# Designing a minibinder for a DUF2911 domain-containing protein from Cytophagales

Target sequence: MSKCPFKNMKMSKIRSQIGLAVLAFSLGLLTTSCNSKAEHRPSPPASDSVQVNGVSINVEYSSPGVKKRKIWGELVPYNEIWRTGANKATFLNTSGDILINGETLPKGTYAIFTIPTDSTWTIIFNEEWDQWGSYNYNQNKDIFRLIVTPSKSDFDERMKFTLTKNALTFDWEELSYELTIDTP

Starting binder: SLDESLMSPELRTLVRKALQLQKDILRSLAGDDNIGEGMKPYAELVAQIMEQLDKDEAAEQAEQQQQQQ

Modelled complex:
Amino acid sequence: MSKCPFKNMKMSKIRSQIGLAVLAFSLGLLTTSCNSKAEHRPSPPASDSVQVNGVSINVEYSSPGVKKRKIWGELVPYNEIWRTGANKATFLNTSGDILINGETLPKGTYAIFTIPTDSTWTIIFNEEWDQWGSYNYNQNKDIFRLIVTPSKSDFDERMKFTLTKNALTFDWEELSYELTIDTP
Amino acid sequence: SLDESLMSPELRTLVRKALQLQKDILRSLAGDDNIGEGMKPYAELVAQIMEQLDKDEAAEQAEQQQQQQ
């Protein structure tokens, strides 16, 4: 019985590729850490809430600052899923069924993800809300997607969501959008 | 770059999640975030990847030994 004398080249290649990716990430962290000590600021938690016809609505997020950076297309890349903020994914809780731009959002808690482009943004309400970043984003858990065209706004250093009885408004840097809120 | 065609489905899923989390951490606003909260799930994913690599390699070795006997 002859035995293959060489280790599995397929598995060795995979291990090497993964090792390189981890090393590159670690080097990136070292570069970031060297620069960030002087500029380190947490993205503070923020929230807003409203009651609409007995339904309580609450949005929670971490509010990043612009800090003289290019945001749209750079810090927040186009055509990629975005947690709509920093740290944990932005999420919205509602104690009853509501309508957002006419789409039904059932009672529950949902992440708000965004896929921006240089013209329109896709705003995604998703059942998998309890995650840091967007690494567990699962499109099969989308309740619905909305297309908005953000308008130019006054400069906002800090990302902000505002809830009123009629709307959820997003403002960051020089862009703003509004989603209409109704009760069924 | 990573060649996903060489990976088991289980390994591909873990690797894709880790790569997305790497992006989120590196793009987390350069010191505006508490990267420790993001690093915790990243360390867990790396551990799961290493475990899955060991499982996949053992499965291939067991198949090779059965075929040779």
């Amino acid at each position: 019985m002859s035995k293959c004398p060489f280790k599995n080249m397929k598995m060795s290649k995979i291990r090497s590729q993964i090792g390189l990716a981890v090393l590159a990430f670690s080097l990136g962290l070292l570069t970031t850490s060297c620069n960030s000590k002087a500029e380190h600021r947490p993205s503070p938690p923020a929230s807003d809430s409203v009651q609409v016809n007995g339904v309580s609505i609450n949005v929670e997020y971490s509010s990043p600052g612009v800090k003289k950076r290019k945001i749209w297309g750079e810090l927040v890349p186009y055509n990629e899923i975005w947690r709509t903020g920093a740290n944990k994914a932005t999420f919205l809780n509602t104690s009853g069924d509501i309508l957002i731009n006419g789409e039904t959002l059932p009672k529950g808690t949902y992440a708000i993800f965004t896929i921006p482009t240089d013209s329109t943004w896709t705003i995604i309400f998703n059942e998998e809300w309890d995650q840091w970043g967007s690494y567990n984003y699962n499109q099969n858990k989308d309740i619905f997607r909305l297309i908005v065209t953000p308008s130019k706004s006054d400069f906002d250093e800090r990302m902000k969501f505002t809830l009123t009885k009629n709307a959820l408004t997003f403002d960051w840097e020089e862009l703003s959008y509004e989603l209409t809120i109704d009760t069924p | 770059s990573l060649d996903e065609s060489l990976m088991s489905p289980e390994l591909r899923t873990l690797v894709r999640k880790a790569l997305q989390l790497q992006k989120d951490i590196l793009r987390s606003l350069a010191g505006d975030d508490n990267i420790g909260e993001g690093m915790k799930p990243y360390a867990e994913l790396v551990a799961q990847i290493m475990e899955q690599l060991d499982k996949d390699e053992a499965a291939e070795q067991a198949e090779q030994q059965q075929q040779q006997q």

All structures and binding outcomes here come from computer predictions, not measurements.

## The two binder helices

True or false: the binder substitutions I25S, L26K and E37D strengthen binding.

Prediction: False; binding gets much weaker, with no reliable pose. In the starting design, first-helix Ile25 and Leu26 both rest on the target's Phe25, while Ile25 and second-helix Glu37 reach its Trp132. Polar serine and charged lysine probably suit this hydrophobic surface poorly.

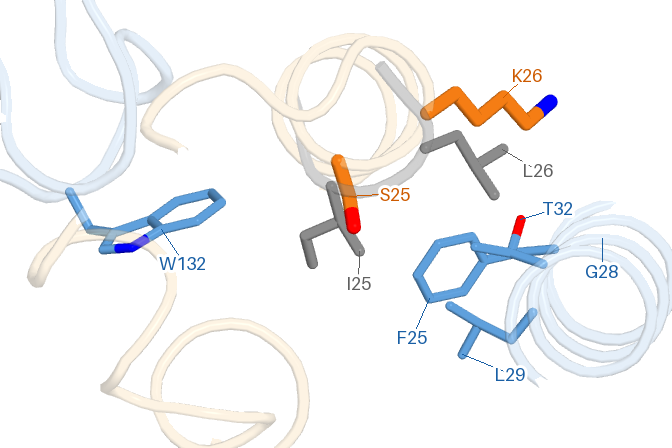
I25S and L26K overlaid on the earlier pose near target Phe25, Leu29 and Trp132, with old side chains gray, new ones orange and target residues blue. Only one of the repeated predictions is pictured each time, with dashes for its possible hydrogen bonds; the text counts only contacts that most of the models share.

Could Q22M, A30V and E37S give the binder a tighter hold?

Prediction: No, a far looser hold, and the placement becomes uncertain. First-helix Gln22 lies against target Phe25, Glu37 against target Trp132, and loop residue Ala30 only grazes the target. These contacts do not single out a cause.

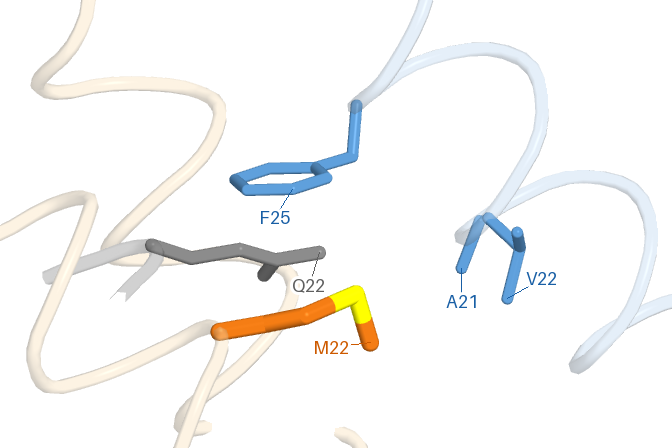
Q22M beside target Ala21, Val22 and Phe25.

Say whether D3G, R27P and G31Q raise binding.

Prediction: They don't; they lower it sharply, leaving no dependable pose. Arg27 forms a salt bridge with target Glu80. Proline removes that charge and may distort the first helix, while the loop changes at Asp3 and Gly31 could alter backbone flexibility.

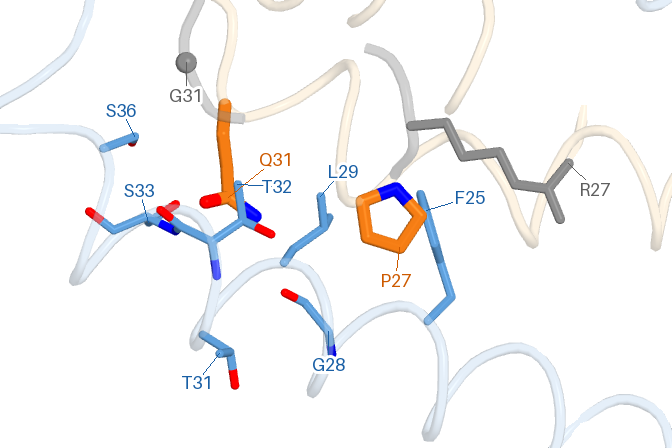
G31Q and R27P overlaid on the earlier pose near target Phe25, Leu29 and Thr32.

True or false: I35A, L53F and Q69W strengthen binding.

Prediction: False; binding weakens and the pose is uncertain. Of the original residues, only second-helix Leu53 has substantial contacts, with target Arg15 and Ile18. A rigid aromatic ring may fit there less well.

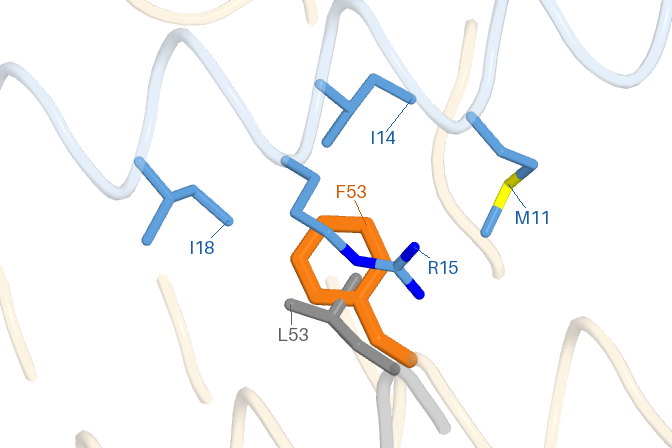
L53F beside target Met11, Ile14, Arg15 and Ile18.

Could K17M, I25L and E57F tighten the hold?

Prediction: No, it loosens greatly, and no convincing pose emerges. Methionine cannot keep Lys17's hydrogen bond to target Asn136, nor phenylalanine Glu57's salt bridge to target Arg15. Leucine also reshapes the side chain facing target Phe25 and Trp132.

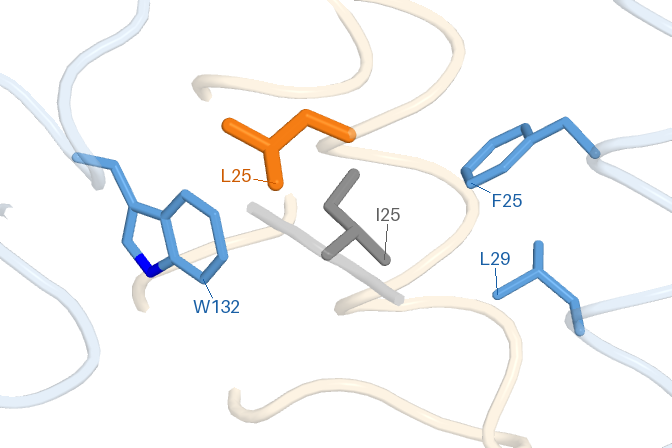
I25L overlaid on the earlier pose near target Phe25, Leu29 and Trp132.

## The connecting loop and second helix

Say whether Q20R, L29D and N34D raise binding.

Prediction: They do, and this becomes the working design. The binder's Leu29 has no lasting contact, whereas Asp29 forms salt bridges with target Lys67 and Arg69 and a hydrogen bond with target Ser43. Matching that positive patch plausibly helps, though the substitutions are not separated. Asp34 settles against target Asn87, and its backbone bonds to target Trp132. Arg20 lies along target Ser134 and Tyr135, without Gln20's hydrogen bond.

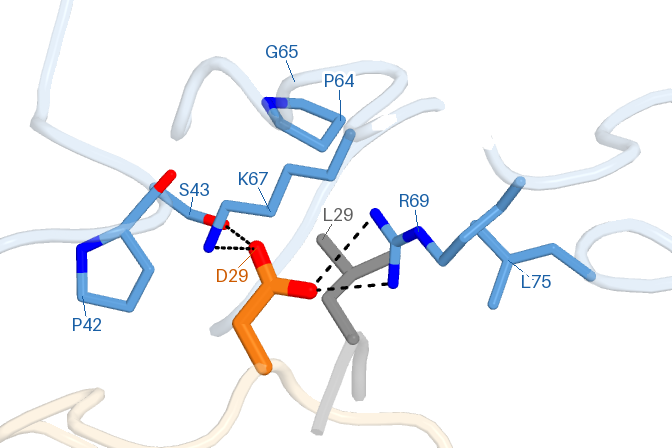
L29D near target Ser43, Lys67 and Arg69.

True or false: E37L, Q61R and Q65E strengthen binding.

Prediction: False; binding is weaker than in the working design. Binder position 37 only brushes target Trp132 with either side chain, and positions 61 and 65 make no lasting contact. The contacts do not explain the decline.

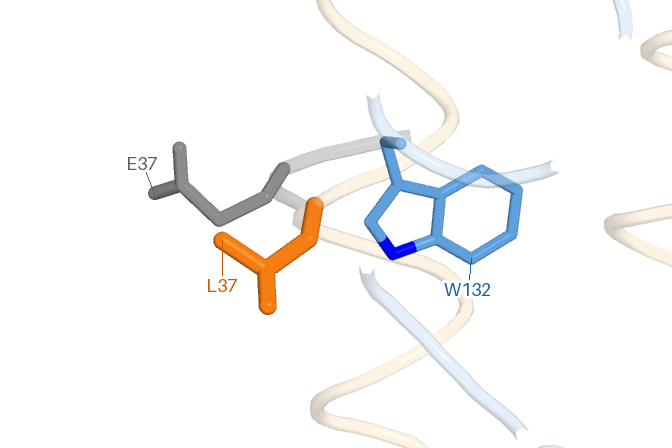
E37L near target Trp132.

Could M7Y, E37Y and G38V give a tighter hold?

Prediction: No, a looser one. Tyr7 and Val38 turn glancing contacts into packing on target Ile14 and Trp132, respectively, while Tyr37 stays peripheral. Binder Asp34 gains a salt bridge to target Arg41 but loses its backbone bond to target Trp132. The added bulk may disturb neighboring contacts.

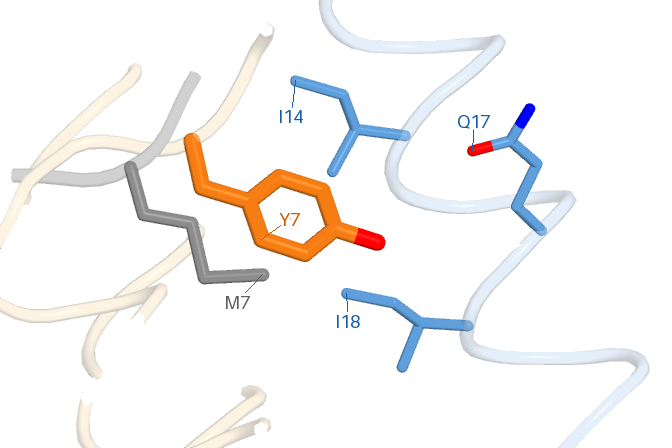
M7Y beside target Ile14, Gln17 and Ile18.

Say whether D29Q, L53Y and D54E raise binding.

Prediction: They don't; they lower it, and the pose shifts. Neutral Gln29 gives up the salt bridges to target Lys67 and Arg69, and Glu54 loses Asp54's bridge to target Arg15. Tyr53 adds hydrogen bonds to target Met11 and Arg15 but leaves target Ile18. The new bonds apparently cannot offset the lost charge pairs.

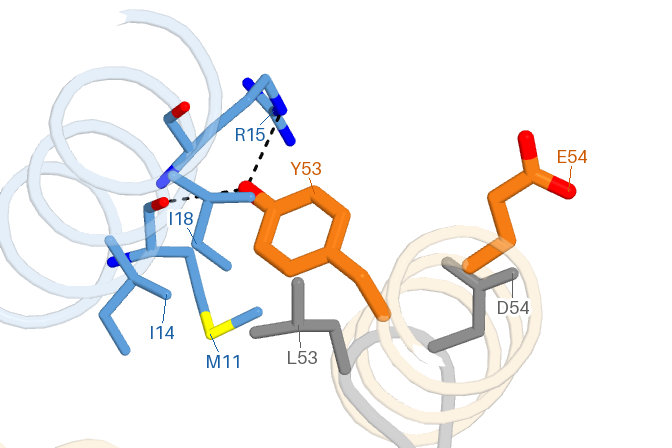
L53Y and D54E near target Met11, Ile14, Arg15 and Ile18.

## The N-terminal loop and first helix

True or false: L2S, K17L and R27A strengthen binding.

Prediction: False; binding falls steeply, with no trustworthy pose. Binder Leu2 covers target Gln17 and Ile18, which small serine is unlikely to match. The other substitutions remove the groups that bond to target Asn136 and Glu80, so each could contribute.

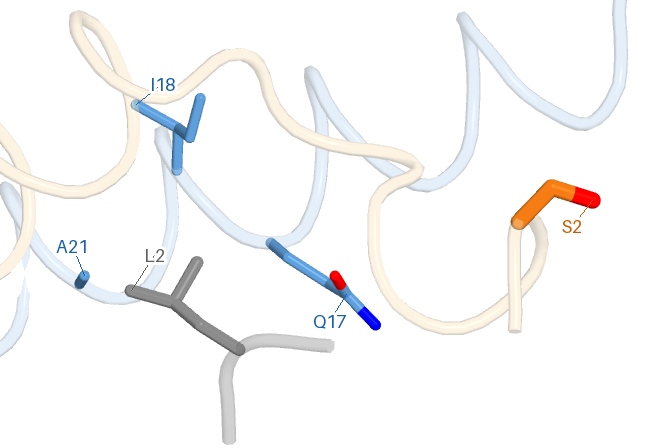
L2S overlaid on the earlier pose near target Gln17, Ile18 and Ala21.

Could L21F, D29Q and E60A tighten the hold?

Prediction: No, it loosens, and the binder shifts. Phe21 keeps Leu21's packing on target Trp132 and Tyr135, and Ala60 gives up only faint contacts. Gln29 reaches target Leu75 but again forfeits the salt bridges, which suggests that the charge matters.

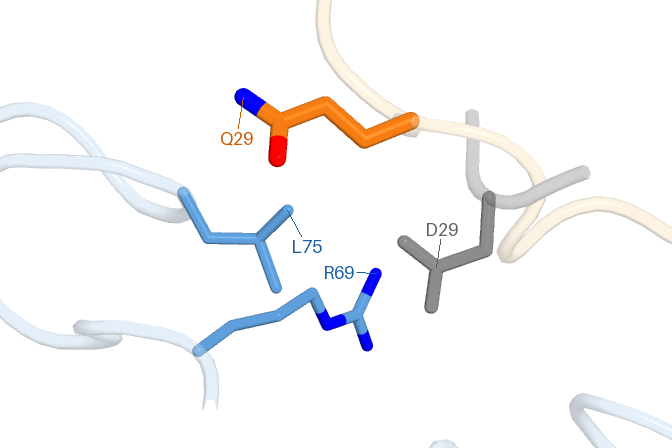
D29Q near target Arg69 and Leu75, with the old binder overlaid on the new pose.

Say whether L6S, D24N and L53G raise binding.

Prediction: They don't; they lower it greatly, and the pose moves. Ser6 and Gly53 lose the leucines' packing around target Ile14. Asn24 keeps a bond to the target's Ser134 backbone but loses Asp24's contacts with target Arg83, Trp132 and Gly133. Weakening several anchors together probably accounts for the drop.

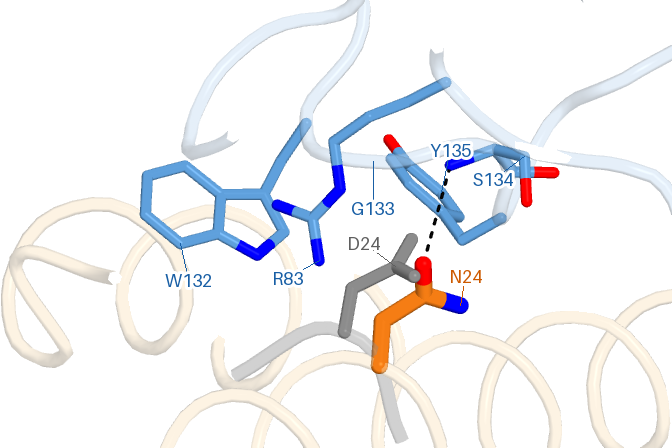
D24N among target Arg83, Trp132, Gly133, Ser134 and Tyr135.

True or false: L2I, A30G and G36A strengthen binding.

Prediction: True, binding improves, making this the working design. Ile2 keeps contact with target Gln17 and trades target Ile18 for Ala21, while binder Val15 picks up that Ile18. Binder Gln22 and Ser28 gain hydrogen bonds to target Ala21 and Asn87, respectively. Gly30 and Ala36 make little or no contact, but glycine may ease the loop's turn and alanine may steady the second helix.

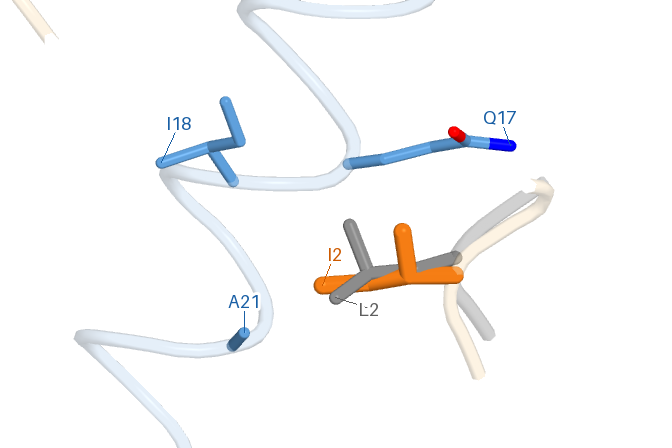
L2I beside target Gln17, Ile18 and Ala21.

## The edges of the interface

Could K17S, E57R and Q61F give a tighter hold?

Prediction: No, a much looser one. Arg57 loses Glu57's salt bridge and brings a like charge toward target Arg15, probably an unfavorable exchange. Ser17 bonds to the target's Tyr135 backbone instead of its Asn136, and Phe61 finds no steady partner.

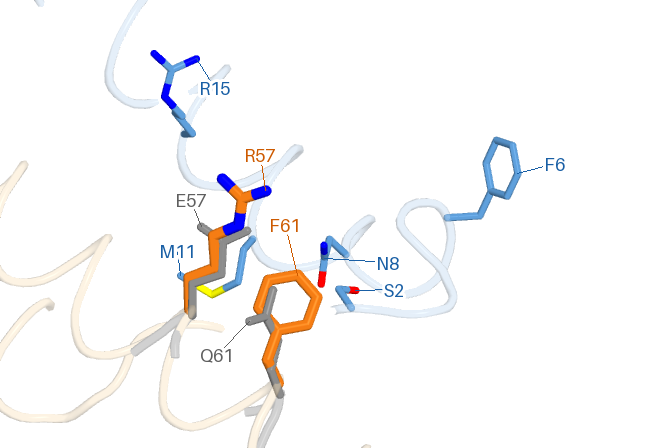
E57R and Q61F near target Phe6, Asn8, Met11 and Arg15.

Say whether S1Q, D33E and Q65A raise binding.

Prediction: They do, and all three enter the working design. Gln1 merely skims target Gln17, as Ser1 does, while Glu33 and Ala65 make no lasting contact. Binder Arg20 gains a hydrogen bond to target Ser134, so any benefit seems indirect.

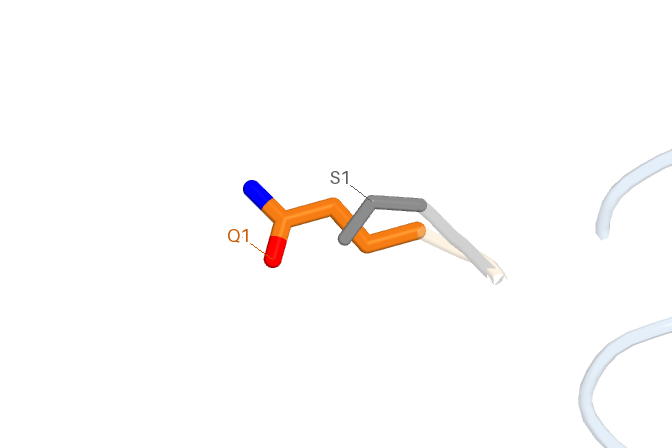
S1Q, with no target residue close enough to draw.

True or false: Q22F, I35L and E37F strengthen binding.

Prediction: False; binding gets much weaker, and the pose shifts. Phe22 still meets target Phe25 but cannot keep Gln22's bond to the target's Ala21 backbone. Phe37 packs on target Trp132, while Leu35 loses Ile35's contact there. Binder Arg20 also loses its salt bridge to target Glu80. The extra rings may unseat these polar contacts.

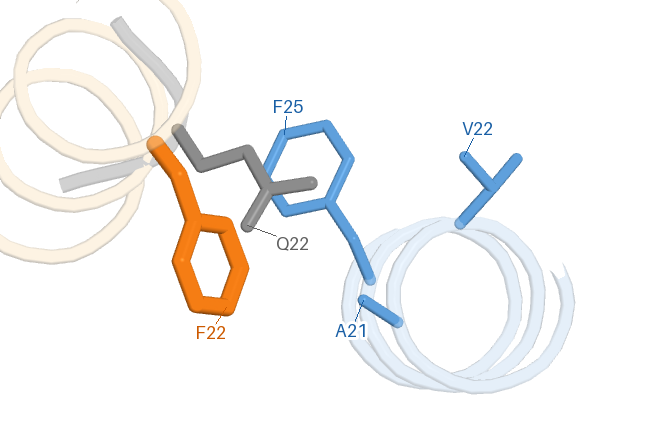
Q22F beside target Ala21, Val22 and Phe25.

## The whole interface

The best design carries S1Q, L2I, Q20R, L29D, A30G, D33E, N34D, G36A and Q65A. It is predicted to bind far better than the starting binder, with a confidently modelled interface.

Final binder: QIDESLMSPELRTLVRKALRLQKDILRSDGGDEDIAEGMKPYAELVAQIMEQLDKDEAAEQAEQAQQQQ

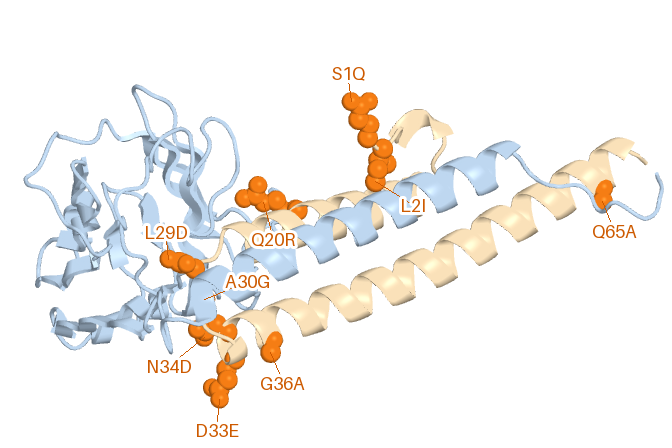
The final complex, with the target pale blue, the binder pale orange and side chains that differ from the start as orange spheres.

Every design changes several residues, so preferences at individual positions are inferences. The predictions favor aliphatic side chains at binder positions 21, 25, 26 and 35, covering the target's Phe25, Trp132 and Tyr135. They also favor hydrophobic residues at 2, 6 and 53, along the target helix from Lys10 to Ala21.

Around this packing, the predictions favor matched charges: binder Asp29 for target Lys67 and Arg69, Asp34 for target Arg41, Asp54 and Glu57 for target Arg15, and Arg20 and Arg27 for target Glu80. Binder Lys17, Gln22, Asp24 and Ser28 supply hydrogen bonds worth preserving.

The predictions argue against shrinking the hydrophobic anchors, neutralizing or reversing paired charges, and putting proline in the first helix. Extra aromatic bulk at binder positions 7, 21, 22, 37 or 53 appears only in designs predicted to bind more weakly, even when it adds contacts.